Student: The target is a STAS/SEC14 domain-containing protein from Cytophagales, possibly just one domain of it: MEAPALADVIFANGAAALSTDGSAYLRLTWLSGPRRFEDFRTVLNVLLQACRRQGTGKVLVDQRHMSTLTPAEEHWIANDWLPRSVVQGNYRYAAILPPTDAEALACMKALNWPPVPEAPYFATFSDESSALSWLRRQIPVASHHLA

The starting design is a 94-residue minibinder: MSKKEEKELEKILKKFFKDASYDFRKIGDIINATIYVEEDEYEELLSEKKLKKLEKEGQKFNNEHTSKLILIIFALNPDTGDIVDFKNIRLKKK

Predicted starting complex, target first:
Amino acid sequence: MEAPALADVIFANGAAALSTDGSAYLRLTWLSGPRRFEDFRTVLNVLLQACRRQGTGKVLVDQRHMSTLTPAEEHWIANDWLPRSVVQGNYRYAAILPPTDAEALACMKALNWPPVPEAPYFATFSDESSALSWLRRQIPVASHHLA
Amino acid sequence: MSKKEEKELEKILKKFFKDASYDFRKIGDIINATIYVEEDEYEELLSEKKLKKLEKEGQKFNNEHTSKLILIIFALNPDTGDIVDFKNIRLKKK
């Protein structure tokens, strides 16, 4: 909760808070407890637009307090949001800090995302420092086009 | 979020937005005020003069309250309801 500087939060609702580290990467911090499906979709749609504007395609996804995805959330991410985030948002790299709760972690590990062409590179880390180092090393989106 | 804070924010925002929808959330020490407008109104509202006035009013609210105010304006596609752009009004921490 205190990890992102409060001055850098750009949007928050009942599902998550979105913050920026200047132009380097976006941070999505999932909140604990139940959330409305509308809040879930809204914060992810804001993330998509912020990612488009930021341009590096780099996101730190903090799931450490996140409750398990519902079936509706899973379906929407896989079939609607994730394809749009790649095409419209240039979303390419996600460094994930997984849930600390053992049951929530097990549920997240059991998720199988269908293969999507040009899907983001996902990597999981046990600590924030490692996640940020990995993000820093990734080649920016423009280089991915071989142009 | 208190009813007093909500009424105060709505009163402020109604000066700038006629046909907007509002969603106010208190998350810890943050008050997030989301303003939903259709794309056409969004483009009209983004005049530099209006944004500066809104920023001033938001900053006054932020200075008078303990919570940090975040103002975000969402541009909606009128046919799909999708968020197609946003403007975050940056306010200084008191």

Where do they meet?

Tutor: The binder's strands lie against the target's strand from Asp8 to Asn13 and a helical surface that includes Asp39, Val46, Gln49 and Arg53. Every structure and binding outcome here comes from computation, not experiment. Each candidate carries replacements in the binder and is compared with the parent sequence, the best design up to that point.

Student: Is Phe86→Val better, worse or the same for binding?

Tutor: Far worse, by prediction. Phe86, on the binder's fourth strand, bridges target Ile10 and the helical residues Val46, Gln49, Ala50 and Arg53. Valine is probably too short to span them, and the complex cannot be placed reliably.

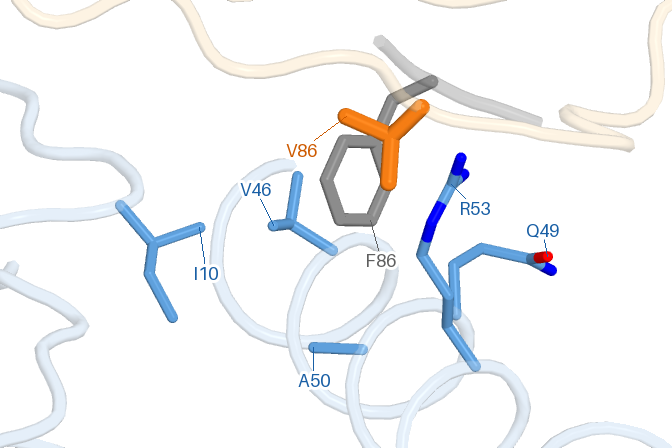
Phe86→Val beside target Ile10, Val46, Gln49, Ala50 and Arg53, with the old side chain gray, the new one orange and the target's residues blue. Throughout, dashed lines are the polar contacts of just the one model drawn; the text goes by what most predictions agree on, which may be fewer bonds.

Student: Does binding survive Ile30→Val intact?

Tutor: No, predicted binding weakens sharply. Ile30, on the second strand, rests against target Val9. No dependable complex emerges with valine, suggesting that this hydrophobic contact needs the extra carbon's reach.

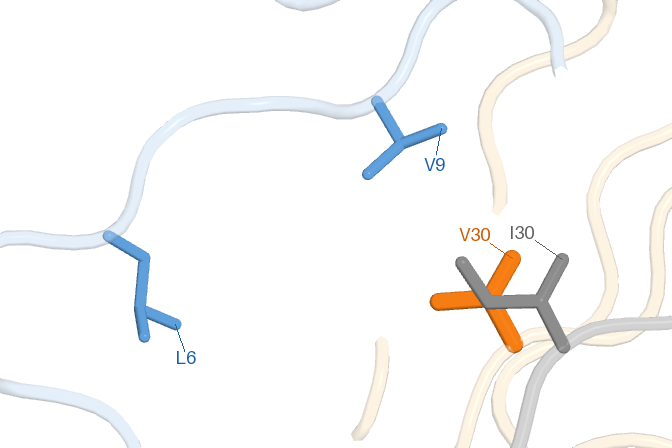
Ile30→Val with target Leu6 and Val9.

Student: If I introduce Arg25→Gln and Asn32→Gly, does binding go down?

Tutor: Yes, it is expected to drop steeply, leaving the binder's position uncertain. Arg25, on the first strand, forms a salt bridge with target Asp39, while Asn32, on the second, hydrogen-bonds to the backbone of target Ala12. Glutamine lacks the charge and glycine the side chain, so either could be responsible.

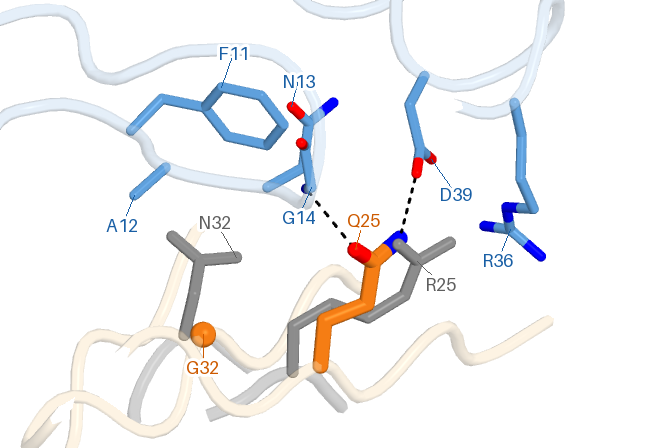
Arg25→Gln and Asn32→Gly with target Ala12, Arg36 and Asp39.

Student: How does Ile83→His change affinity?

Tutor: It probably lowers it greatly, and no trustworthy arrangement is found. Loop residue Ile83 hydrogen-bonds through its backbone to target Gln49. Histidine has the same backbone, so that bond doesn't explain the loss; perhaps a polar ring fits poorly here.

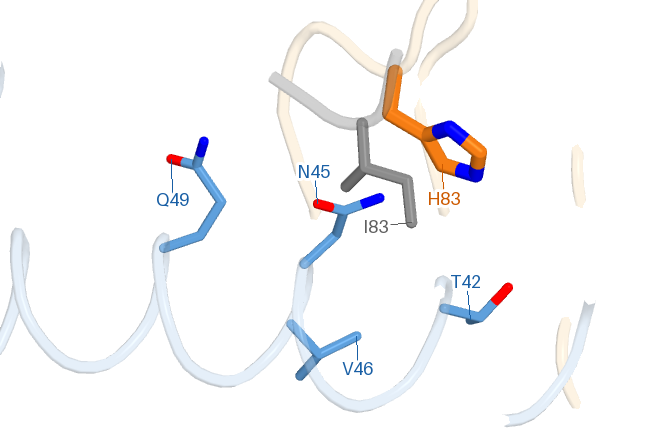
Ile83→His with target Asn45, Val46 and Gln49.

Student: What does Ile27→Tyr do to binding?

Tutor: It severely weakens predicted binding. Ile27, on the first strand, nestles against target Ala12 and Asn13. The tyrosine candidate has no reliable placement, possibly because its ring needs more room.

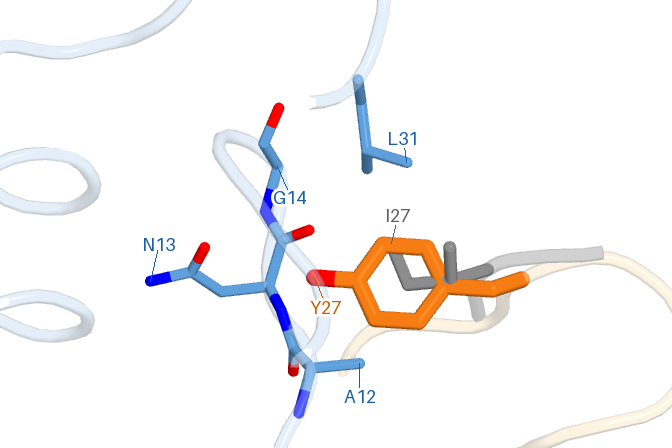
Ile27→Tyr, overlaid on the parent's pose, with target Ala12 and Asn13.

Student: I only have budget for improvements. Does Ile70→Val qualify?

Tutor: It qualifies; predicted binding goes up. Ile70, on the third strand, touches target Val9 and Ile10, while valine keeps only Val9. Losing a contact doesn't explain a gain, though a smaller hydrophobic group may sit more comfortably. This becomes the parent sequence.

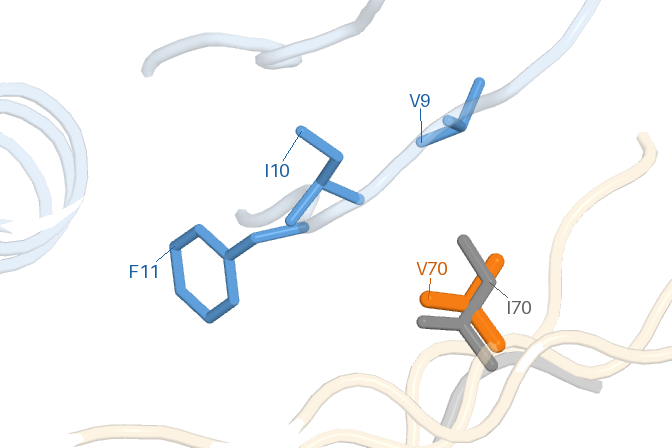
Ile70→Val with target Val9, Ile10 and Phe11.

Student: Is Glu5→Thr with Thr34→Ser better, worse or the same?

Tutor: Better, the predictions say, and both are carried forward. Position 5, in the first helix, makes no lasting target contact either way. Position 34, on the second strand, just grazes target Phe11 before and after. The contacts offer no explanation, and neither replacement can be credited alone.

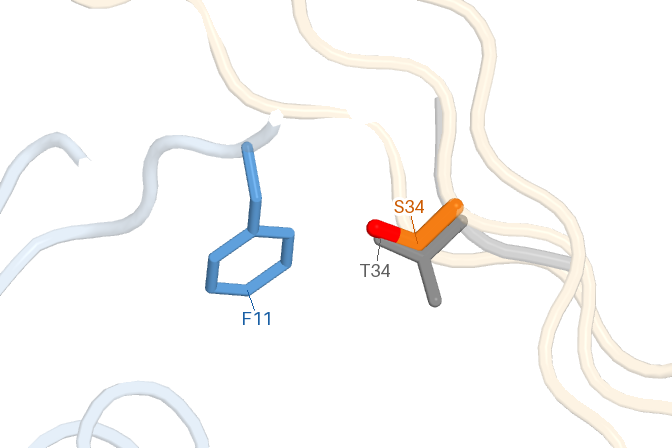
Thr34→Ser with target Phe11.

Student: Does binding survive Asp23→Val with Val70→Ser?

Tutor: No, predicted binding falls steeply, with no convincing complex. Asp23, on the first strand, has no stable target partner, but Val70 in this parent touches both target Val9 and Ile10. A small polar serine plausibly suits those greasy neighbours poorly, although Asp23→Val may contribute.

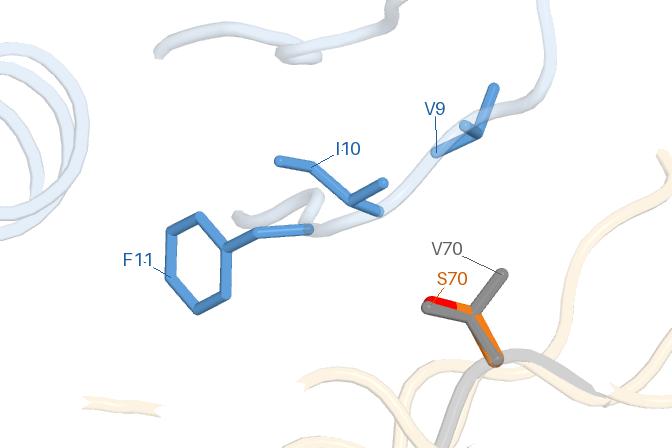
Val70→Ser, overlaid on the parent's pose, with target Val9, Ile10 and Phe11.

Student: If I introduce Ile27→Val, does binding go down?

Tutor: No, it is predicted to hold about steady. Valine keeps the contacts with target Ala12 and Asn13, and binder Asn32 picks up target Phe11. A compact branched side chain seems sufficient here. The parent sequence stays.

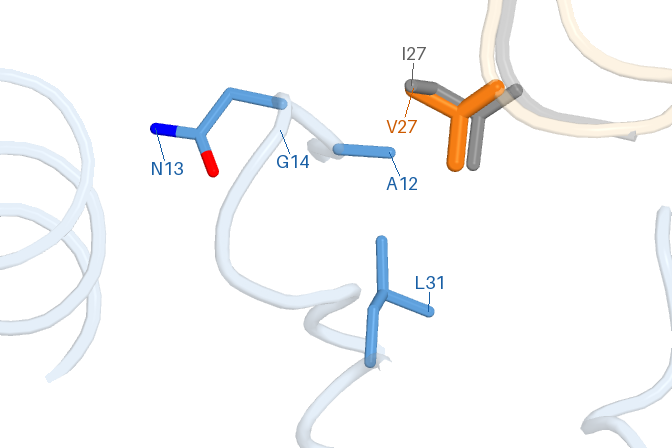
Ile27→Val with target Ala12 and Asn13.

Student: How does Phe86→Met with Arg90→His change affinity?

Tutor: It probably lowers it. Methionine keeps the helical contacts but loses target Ile10. Loop residue Arg90 has a salt bridge to target Asp8, which histidine scarcely reaches. Binder Lys87 also comes near the similarly charged target Arg53. Any of these could contribute.

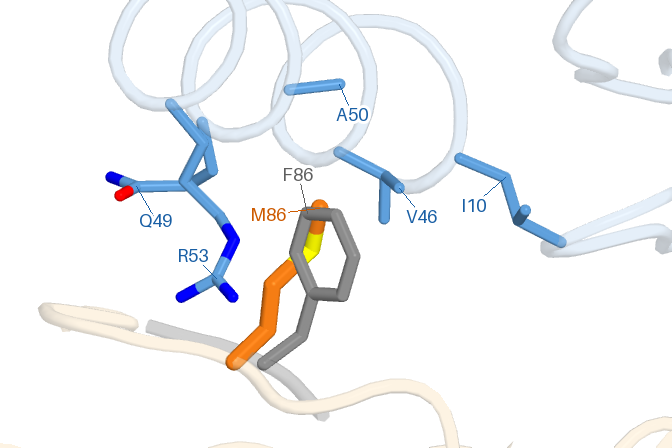
Phe86→Met with target Ile10, Val46, Gln49, Ala50 and Arg53.

Student: What does Phe74→Tyr do to binding?

Tutor: It weakens modelled binding drastically, leaving no credible pose. Phe74, on the third strand, lies against target Phe11 and Val46. Tyrosine adds only a hydroxyl, which may be crowded or left without a hydrogen-bond partner among those nonpolar groups.

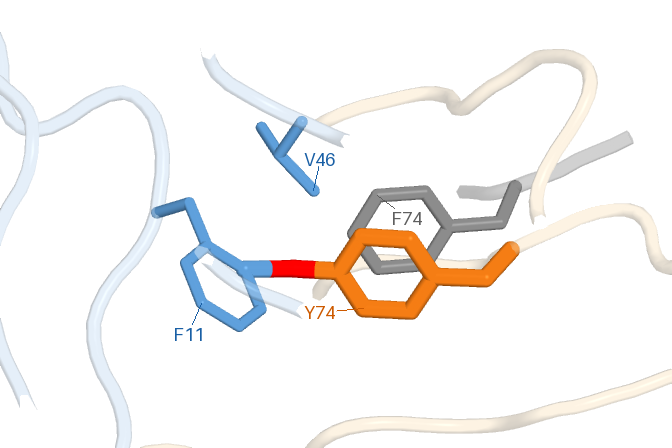
Phe74→Tyr with target Phe11 and Val46.

Student: Does Phe74→Ile qualify for my budget?

Tutor: It does; predicted binding rises. Isoleucine keeps target Phe11 and gives up Val46. Together with the tyrosine result, this suggests a tight, nonpolar spot that prefers less bulk. Ile74 joins the parent sequence.

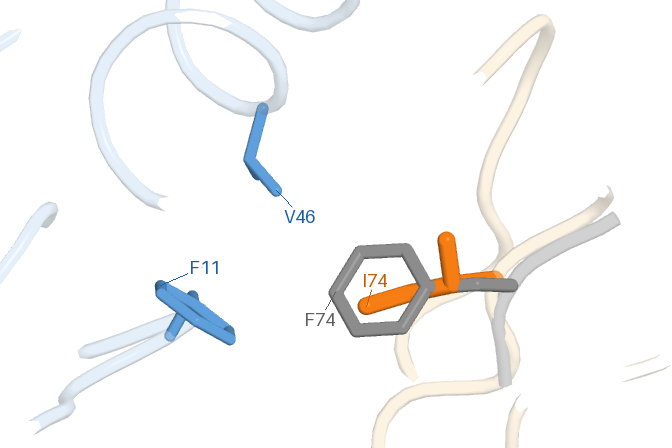
Phe74→Ile with target Phe11 and Val46.

Student: Is Tyr36→Phe better, worse or the same?

Tutor: About the same, by prediction, so it isn't kept. Tyr36, on the second strand, only brushes target Phe11 and Thr42. Phenylalanine makes no persistent contact, while binder Ile72 gains target Ile10. The hydroxyl appears dispensable.

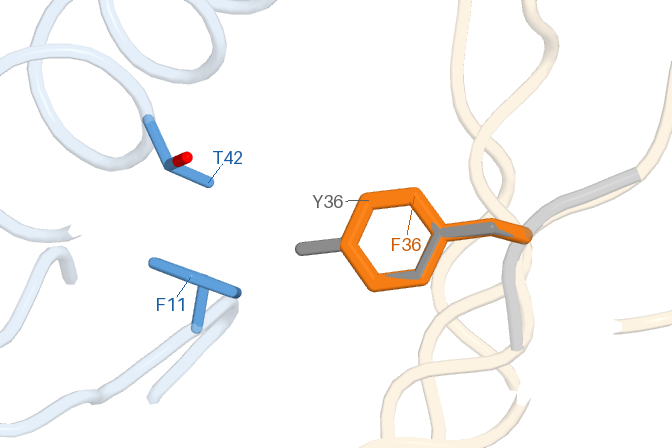
Tyr36→Phe with target Phe11 and Thr42.

Student: Does binding survive Arg90→Asn intact?

Tutor: Yes, predicted binding is essentially intact, even though the salt bridge to target Asp8 disappears and binder Val70 loses target Ile10. That charge pair apparently adds little, which hints that methionine was the costlier half of Phe86→Met with Arg90→His. With no gain, Arg90 stays.

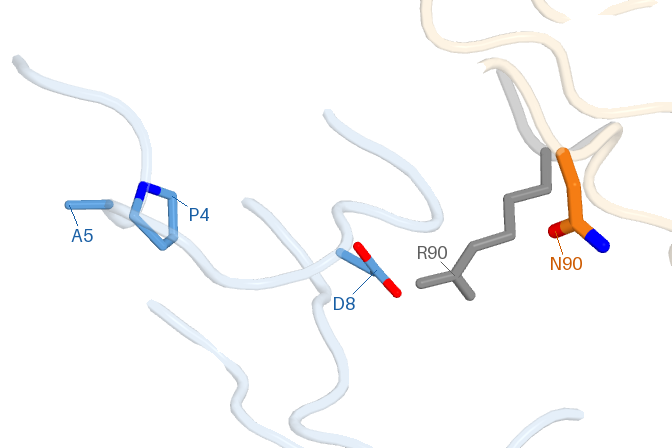
Arg90→Asn with target Pro4, Ala5 and Asp8.

Student: If I introduce Asn32→Asp, does binding go down?

Tutor: Yes, it drops heavily in the prediction, and the pose becomes unreliable. Asn32 lies against target Ala12 and hydrogen-bonds to its backbone. Aspartate has a similar shape but is charged and cannot donate a side-chain hydrogen bond, so the amide probably matters.

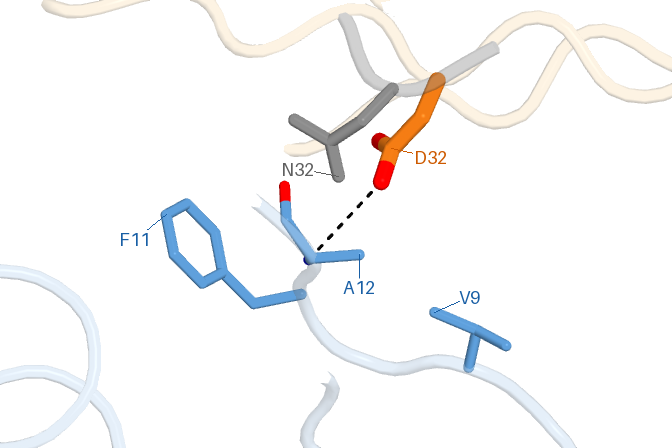
Asn32→Asp with target Val9, Phe11 and Ala12.

Student: How does Ser34→Ile change affinity?

Tutor: It probably lowers it a great deal; no well-defined complex forms. Ser34 makes only glancing contact with target Phe11, as threonine did. Both are small and polar, and the larger isoleucine may crowd the target's strand.

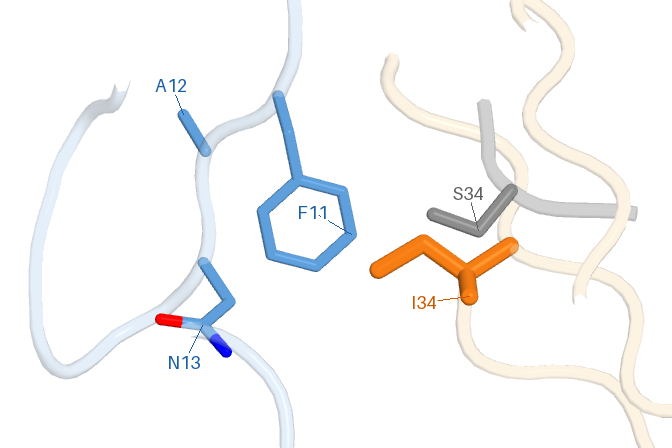
Ser34→Ile with target Phe11, Ala12 and Asn13.

Student: What does Arg25→Glu with Val70→Lys do to binding?

Tutor: It greatly weakens predicted binding. Glu25 touches target Asn13 instead of pairing with Asp39, and Lys70 trades target Val9 and Ile10 for a salt bridge to Asp8. Binder Ile27 and Ile30 lose their contacts, binder Tyr36 meets target Thr42, and binder Asp23 nears the likewise negative Asp39. The new salt bridge apparently can't offset this disruption, but the blame can't be divided.

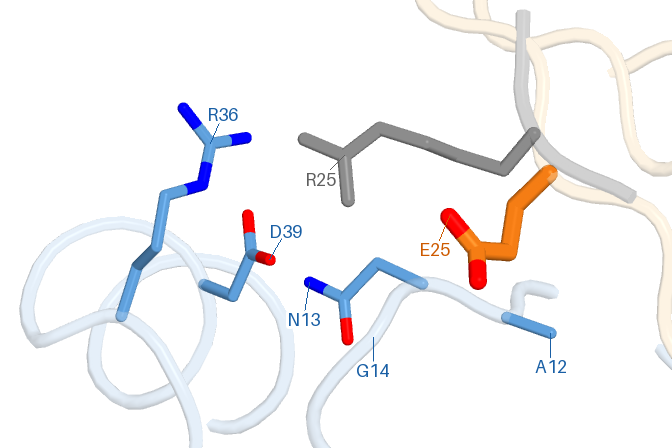
Arg25→Glu with target Asn13, Arg36 and Asp39.

Student: Does Val70→Ala qualify as an improvement?

Tutor: It doesn't; predicted binding goes far down. Alanine loses target Ile10 and hardly reaches Val9, and new contacts from binder Asn32 to target Phe11 and binder Ile72 to target Ile10 don't compensate. Since valine also beats isoleucine, this position seems to need a closely matched size.

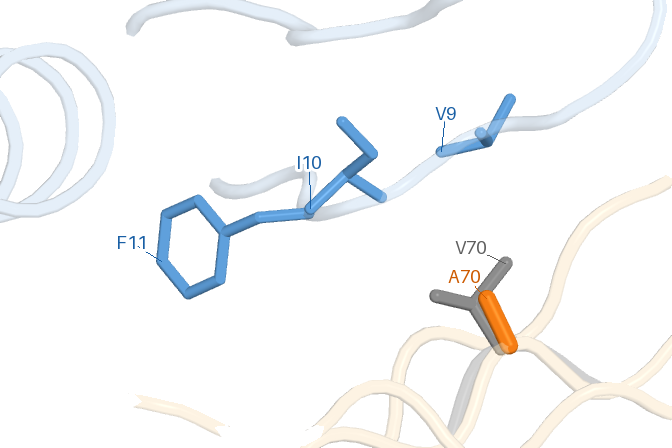
Val70→Ala with target Val9, Ile10 and Phe11.

Student: Which design comes out best overall?

Tutor: The one carrying Glu5→Thr, Thr34→Ser, Ile70→Val and Phe74→Ile. It is predicted to bind far better than the start, with a confidently modelled interface: MSKKTEKELEKILKKFFKDASYDFRKIGDIINASIYVEEDEYEELLSEKKLKKLEKEGQKFNNEHTSKLVLIIIALNPDTGDIVDFKNIRLKKK

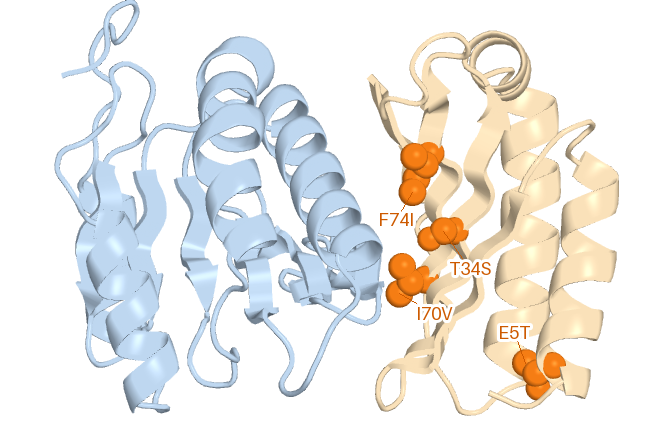
The final complex, with the target pale blue, the binder pale orange and side chains that differ from the start as orange spheres.

Student: So what does this target want from a binder?

Tutor: The predictions favor carefully sized hydrophobic side chains along the target's strand: isoleucine at binder position 30 and valine at 70 against Val9, isoleucines at 72 and 74 against Phe11, and isoleucine or valine at 27 against Ala12 and Asn13. They favor a large ring, Phe86, bridging target Ile10 and the helix, with Ile83 nearby.

Among polar residues, they favor the amide of Asn32 at the target's backbone and a small side chain at 34. Binder Asn88 hydrogen-bonds to the backbone of target Ile10, Arg25 pairs with target Asp39, and Asp85 with target Arg52 and Arg53, though none of these three is tested alone. Binder Tyr36 and Arg90 tolerate the single replacements tried.

The predictions argue against tyrosine at 27 or 74, isoleucine at 34, aspartate at 32, histidine at 83, and shrinking Ile30, Val70 or Phe86. Polar or charged residues at 70 also look unfavorable, though they appear only in paired replacements.